Tuning a nanobody against head decoration protein D

The target was a Rhodospirillales protein annotated as bacteriophage lambda head decoration protein D, possibly a single domain of it. The site was made mostly of loops, with a short stretch of strand.

Target sequence: MSQLPRVFEESFVPDKLIAGNTQIVTSNETLLSGQNLKRGAVVGKITASGKVTLSASAASDGSQTPYGVLLDDYDATAGDLANCGVLVQAEVNERALILGAGHTLASVKAAFRALGIFVKPSNPA

Starting nanobody: QVQLVESGGGLVQPGGSLRLSCAASGFTSDIEGMAWFRQAPGKEREGVSWLNTDDDRTTYVDSVKDRFTISRHNANNTVYLQMNMLKPEDTAIYYCAASRAYYHHTRPELYQYWGQGTQVTVSS

In silico complex, binder last:
Amino acid sequence: MSQLPRVFEESFVPDKLIAGNTQIVTSNETLLSGQNLKRGAVVGKITASGKVTLSASAASDGSQTPYGVLLDDYDATAGDLANCGVLVQAEVNERALILGAGHTLASVKAAFRALGIFVKPSNPA
Amino acid sequence: QVQLVESGGGLVQPGGSLRLSCAASGFTSDIEGMAWFRQAPGKEREGVSWLNTDDDRTTYVDSVKDRFTISRHNANNTVYLQMNMLKPEDTAIYYCAASRAYYHHTRPELYQYWGQGTQVTVSS
Repeated sequence: MSQLPRVFEESFVPDKLIAGNTQIVTSNETLLSGQNLKRGAVVGKITASGKVTLSASAASDGSQTPYGVLLDDYDATAGDLANCGVLVQAEVNERALILGAGHTLASVKAAFRALGIFVKPSNPA
Repeated sequence: QVQLVESGGGLVQPGGSLRLSCAASGFTSDIEGMAWFRQAPGKEREGVSWLNTDDDRTTYVDSVKDRFTISRHNANNTVYLQMNMLKPEDTAIYYCAASRAYYHHTRPELYQYWGQGTQVTVSS
């Protein structure tokens, strides 16, 4: 018996996105319609509307620049989705990130460092 | 690495049908969305139909809704576009595209992987 005698021991599986015990800062964002994104998706912010979308490096609306990381799965296929949780400061596991077209770990890591998001190598939980 | 290869294009009369195929190979487990795009002569490439590979939900632009059906066959890693009631304005090069996240947007820069395209010509 390696755990406390609770039925819910599996609920303490370490979070694969969050890579440490440092302070986490989140922001509520509107996810642009037409997307179904998973936890760990790297989003950028569209300058004109302030909405977030998966960051693609070839975009030209501002969202090409990584802004943060989605905290949960969000389904905006039926329309814009308000109150989506986005990590804007955190230590994150690199293997948990979902990168949009044209981005690499190197490009995202560089952009995130200026924002206070630190991308770390994957470690066993 | 994902490779996409389209087939099934050709010449067809107005009102006719074609079935396009997109064979996917490589590490397809990362793919969350598949789409068909088309590009008519002198026009921008535009999205036509979208498939969410998690739950098989489909989306279509209004101009092809009820005429085109996107579907897939997981055993062959193949996505299809059944095109019925074809019109001259459907004439284009049709491209298969894939992304690591589901989108139903017409912006090509959102998609990581592309096929080389297959020509569809609708004329009498």

Every structure here was predicted, and every binding outcome was computed from the modelled interface rather than measured. Numbering runs sequentially along each chain, without an antibody scheme.

The starting nanobody met the target mainly through CDR3, while its CDR2 residues Asp54 and Arg57 formed salt bridges with target Lys38 and Asp75. Each design made one replacement in the parent, the best nanobody up to that point.

Changing Tyr102 to Arg in CDR3 was predicted to be deleterious. The tyrosine had shared a backbone hydrogen bond with target Asn36 and lain against both Asn36 and Thr77. The arginine design could not be placed reliably, perhaps because a flexible, charged chain is a poor substitute for a flat ring.

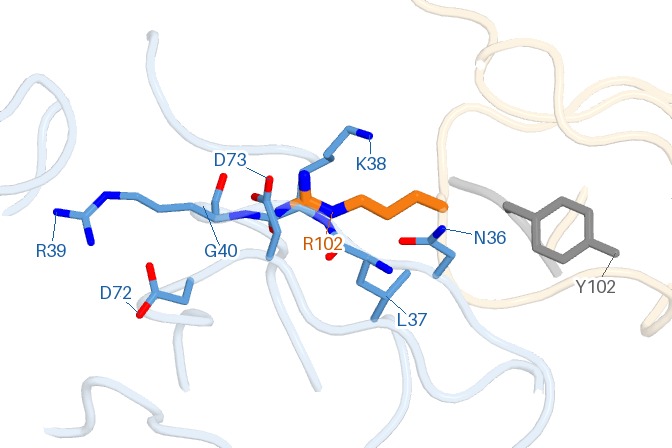
Tyr102 to Arg overlaid on the parent's pose, with the old side chain gray, the new one orange and target residues, including Asn36 and Lys38, blue. These views use one predicted model apiece and draw its polar contacts as dashes; some don't hold up in repeat predictions, and the text doesn't count them.

Tyr111 to Leu, also in CDR3, was expected to reduce affinity. The tyrosine had only grazed target Ala101, yet without it the binding mode became uncertain. So small a contact does not explain the loss, though the ring may have supported the loop.

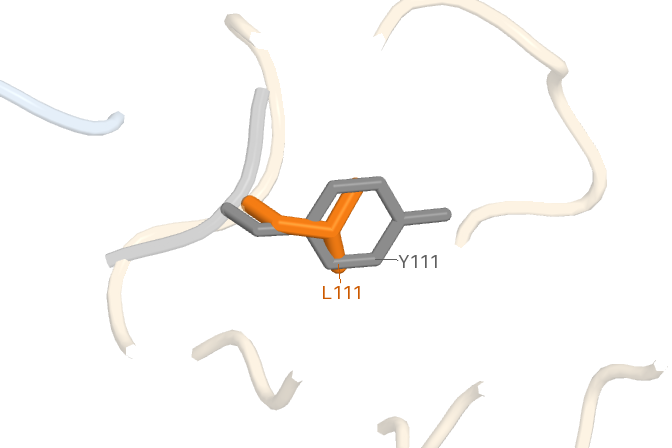
Tyr111 to Leu, with no target residue near enough to draw.

In CDR2, Asn52 to Leu was predicted to be neutral and was not kept. Leucine rested against target Asn36, which asparagine had scarcely reached, but binder His104 stopped packing against target Thr77. The two effects may have cancelled.

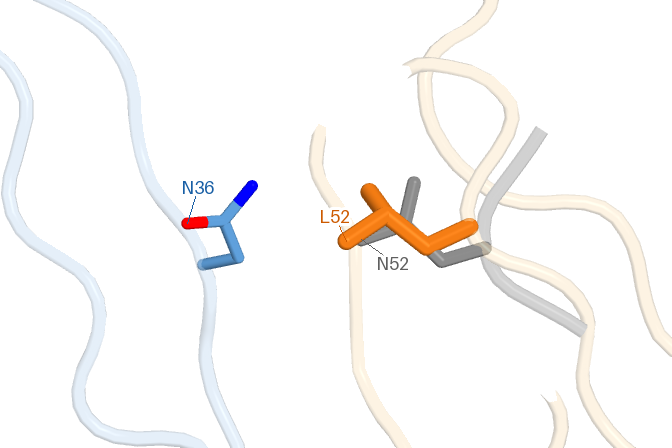
Asn52 to Leu beside target Asn36.

With Leu110 to Ser in CDR3, predicted binding was weaker. Leucine had brushed target Ala56 and Ala101, and the serine design had no dependable placement. A small polar group probably suited these nonpolar neighbours less well.

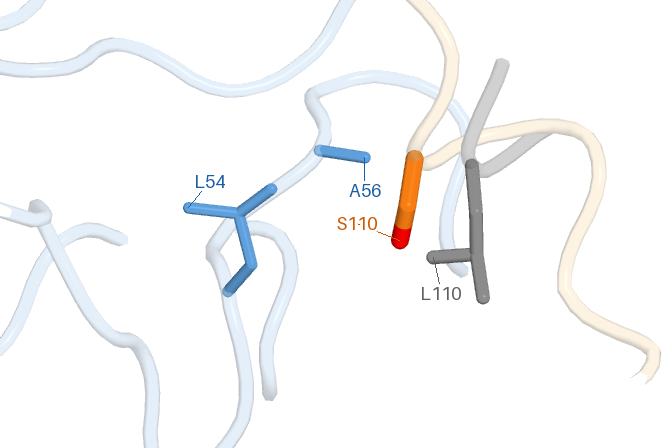
Leu110 to Ser near target Leu54 and Ala56.

Arg107 to Trp in CDR3 was predicted to be deleterious. Arginine had formed a salt bridge with target Asp61, which a bulky, uncharged indole cannot do, and no convincing complex emerged.

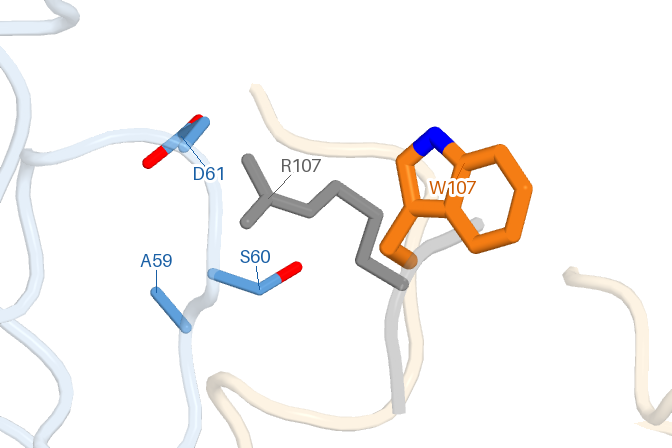
Arg107 to Trp overlaid on the parent's pose, near target Ala59, Ser60 and Asp61.

His105 to Asn in CDR3 left predicted binding about the same, so the parent stood. Histidine had hydrogen-bonded to the backbone of target Ser33 and leaned on Gly34. Asparagine made no lasting contact, suggesting that those interactions contributed little.

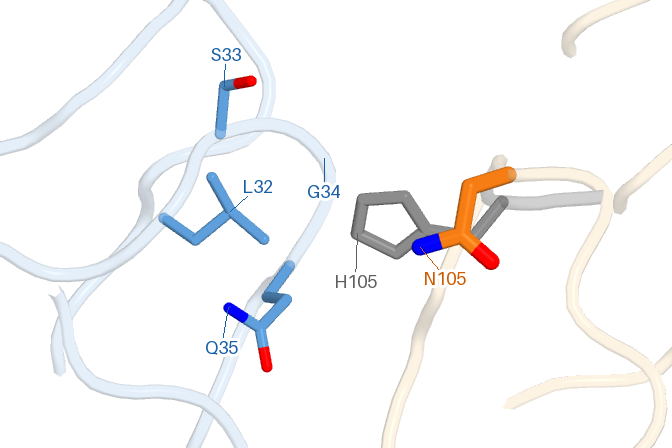
His105 to Asn beside target Ser33, Gly34 and Gln35.

Tyr103 to Phe in CDR3 was expected to enhance affinity greatly. Both rings sat against target Gln35 and Leu54, so the contacts alone do not account for the gain. Possibly the tyrosine hydroxyl had been shielded from water without finding a hydrogen-bond partner, a cost phenylalanine avoids. This design became the parent.

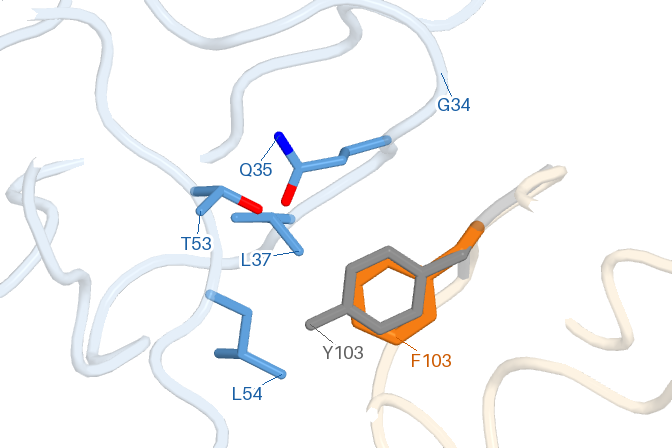
Tyr103 to Phe among target Gln35, Leu37 and Leu54.

Predicted binding was far weaker with Leu110 to Glu. Leucine had lightly touched target Leu54, Ala56 and Ala101, whereas the glutamate design found no reliable fit. As with serine, the likely problem was a polar group, now a charged one, in nonpolar surroundings.

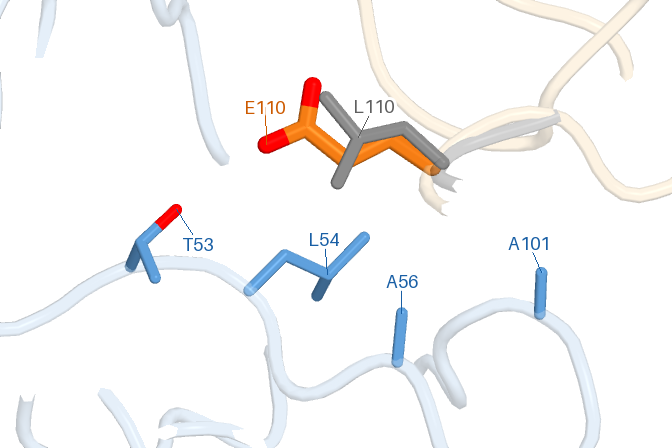
Leu110 to Glu near target Leu54, Ala56 and Ala101.

Phe103 to Trp was predicted to be strongly deleterious. The phenyl ring had fitted against target Gln35 and Leu54, but tryptophan left the complex poorly defined. Its double ring was probably too large for the space.

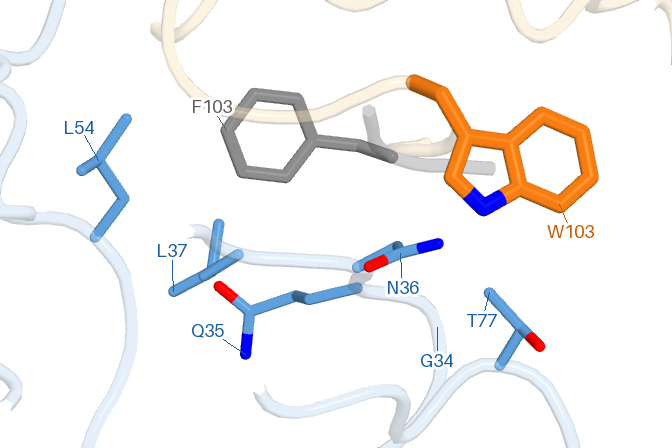
Phe103 to Trp overlaid on the parent's pose, near target Gln35, Leu37 and Leu54.

In CDR1, Glu32 to Gln was predicted to be beneficial. Glutamate had made only glancing contact with target Lys38, while glutamine hydrogen-bonded to the backbone of Asn36. An amide can donate a hydrogen bond where a carboxylate cannot, which may explain the gain. Elsewhere, binder Arg107 left target Asp61 to bond with and lie against Thr53, and binder His105 lost its hold on target Ser33 and Gly34. Gln32 was carried forward with Phe103.

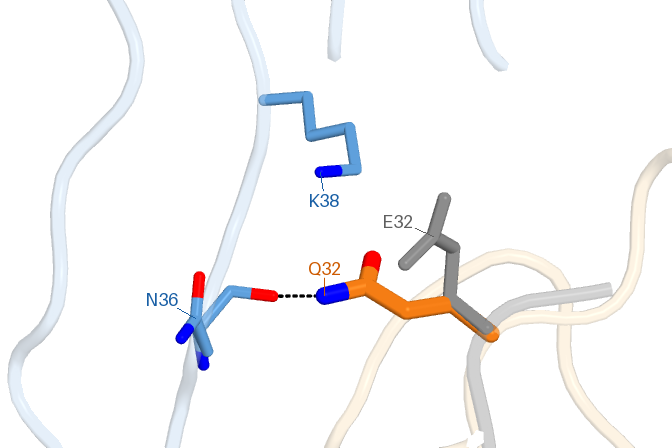
Glu32 to Gln beside target Asn36 and Lys38.

Tyr102 to Phe was expected to reduce affinity sharply. Phenylalanine preserved the backbone bond to target Asn36 and the packing against Asn36 and Thr77, so the local contacts offer no explanation. Farther off, binder Arg107 returned from target Thr53 to Asp61, and binder His105 regained its earlier contacts. The hydroxyl may therefore have influenced how the whole loop sat.

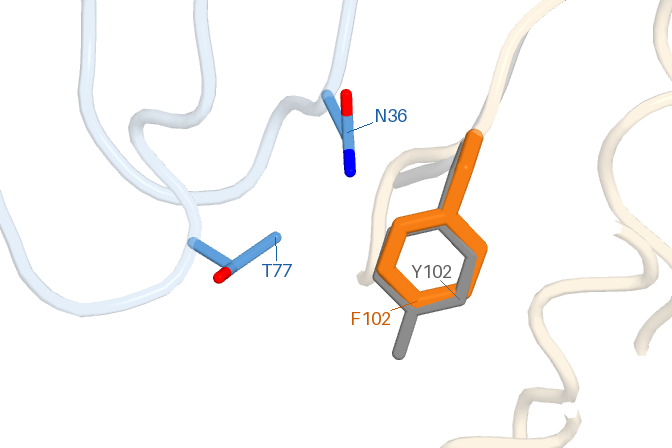
Tyr102 to Phe beside target Asn36 and Thr77.

His104 to Asn in CDR3 made predicted binding stronger. Asparagine kept the hydrogen bonds to the backbones of target Gly34 and Thr77 and still lay against Gly34, but gave up histidine's packing against Thr77. Binder Leu110 now settled onto target Leu54, hinting that the smaller residue let the loop seat more closely. Asn104 joined the parent.

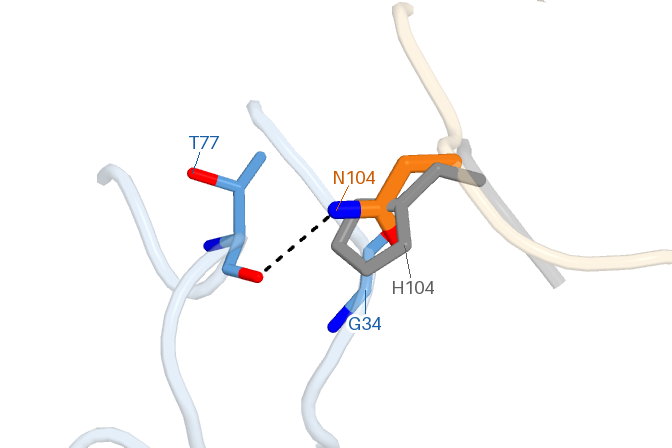
His104 to Asn beside target Gly34 and Thr77.

Reverting Phe103 to Tyr was predicted to be highly deleterious. In this parent, phenylalanine reached target Leu37 as well as Gln35 and Leu54. Tyrosine lost the Leu37 contact, and binder Leu110 no longer rested on target Leu54. Again, the hydroxyl seemed unwelcome beside these leucines.

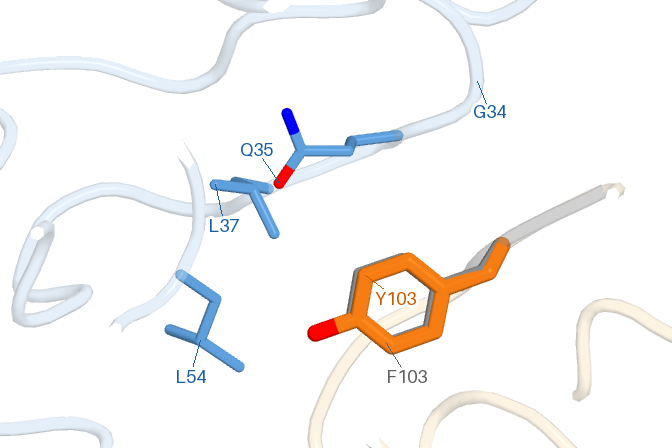
Phe103 to Tyr among target Gln35, Leu37 and Leu54.

Glu109 to Trp in CDR3 was predicted to be neutral and was not adopted. Glutamate had lain against target Ala58, and tryptophan covered Ala59 too. Binder Leu110 lost its packing against target Leu54, however, which may have offset the added surface.

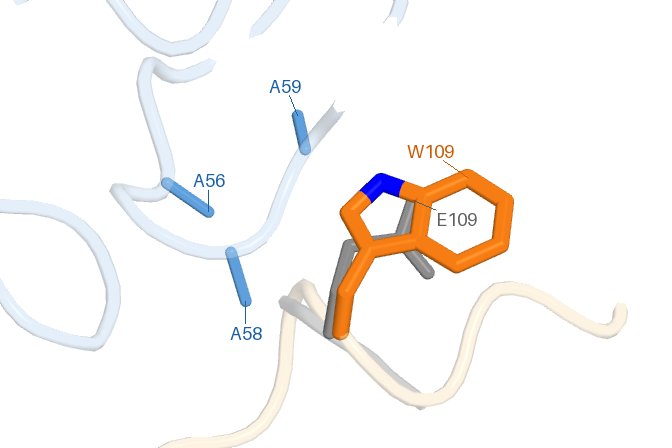
Glu109 to Trp near target Ala56, Ala58 and Ala59.

Expected affinity was essentially unchanged by Gln112 to Val in CDR3, and glutamine stayed. It had hydrogen-bonded to the backbone of target Leu99 and contacted Gly100 and Ala101. Valine kept only the Ala101 contact, while binder His105 gained packing against target Gly34. The hydrogen bond appeared dispensable.

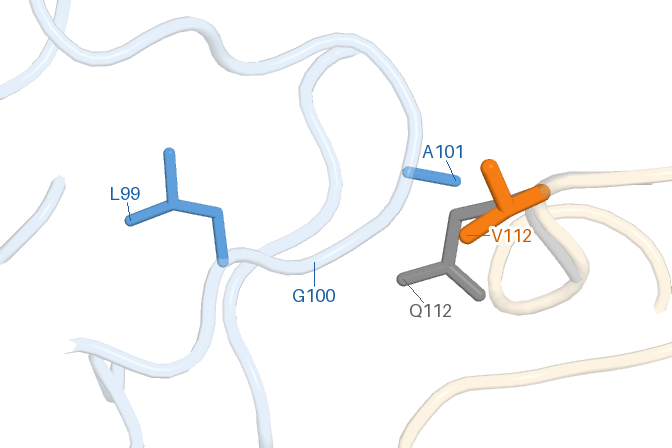
Gln112 to Val beside target Leu99, Gly100 and Ala101.

With Arg107 to Leu, predicted binding was much weaker. Arginine had hydrogen-bonded to target Thr53 and lain against it, but the shorter, nonpolar leucine found no stable partner. Binder Phe103, Asn104 and Leu110 also lost their respective contacts with target Leu37, Thr77 and Leu54, although binder His105 gained one with target Gly34. Arginine seemed to help hold much of CDR3 in place.

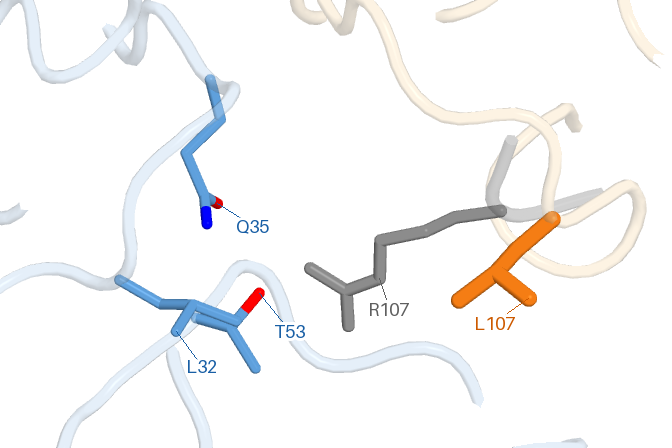
Arg107 to Leu near target Leu32, Gln35 and Thr53.

His105 to Leu was expected to reduce affinity greatly. Histidine only skimmed target Ser33 and Gly34 in this parent, yet the leucine design had no trustworthy placement. Since asparagine had been tolerated in an earlier parent, polarity or loop shape may have mattered more than direct contact.

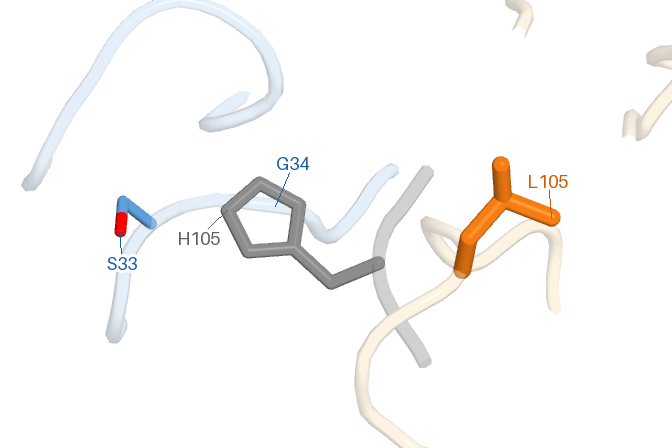
His105 to Leu overlaid on the parent's pose, beside target Ser33 and Gly34.

Asp54 to Glu in CDR2 was predicted to be neutral, leaving the parent as it was. Both acids formed the salt bridge with target Lys38, whose flexible side chain could presumably accommodate either length. Binder Gln112 lost its bond to the backbone of target Leu99 at no evident cost.

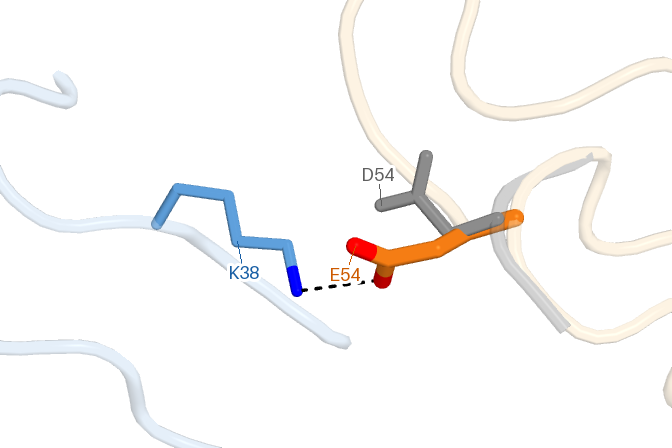
Asp54 to Glu beside target Lys38.

The best design overall combined Glu32 to Gln, Tyr103 to Phe and His104 to Asn. Its interface was modelled with confidence, and its predicted binding was far stronger than that of the starting nanobody.

Final nanobody: QVQLVESGGGLVQPGGSLRLSCAASGFTSDIQGMAWFRQAPGKEREGVSWLNTDDDRTTYVDSVKDRFTISRHNANNTVYLQMNMLKPEDTAIYYCAASRAYFNHTRPELYQYWGQGTQVTVSS

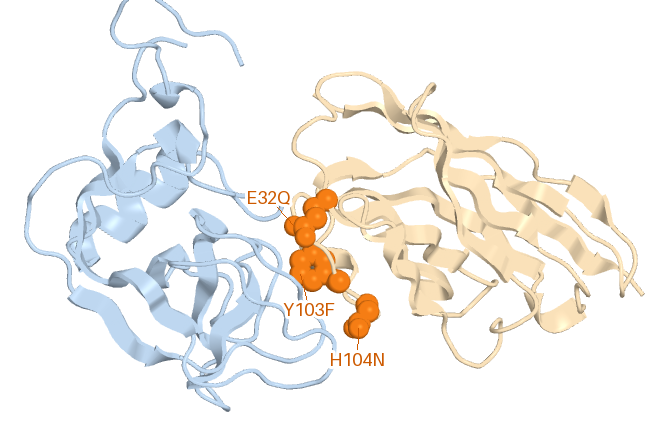
The final complex, with the target pale blue, the binder pale orange and the side chains that differ from the start as orange spheres.

For this target, the predictions favored a CDR3 that paired its backbone with target Gly34 and Asn36 and carried closely matched side chains: tyrosine at binder position 102, phenylalanine at 103 against target Leu37 and Leu54, and a compact asparagine at 104. They also favored arginine at 107 reaching target Thr53, leucine at 110, tyrosine at 111 and a neutral amide at 32. Binder Asp54 and Arg57 supplied salt bridges, with either acid serving at 54, while position 57 went untested.

Binder positions 52, 109 and 112 tolerated the replacements tried, without predicted gain. The changes the predictions argued against were a hydroxyl or a larger ring at 103, phenylalanine or arginine at 102, hydrophobic residues at 107, polar or charged ones at 110, and leucine at 105 or 111.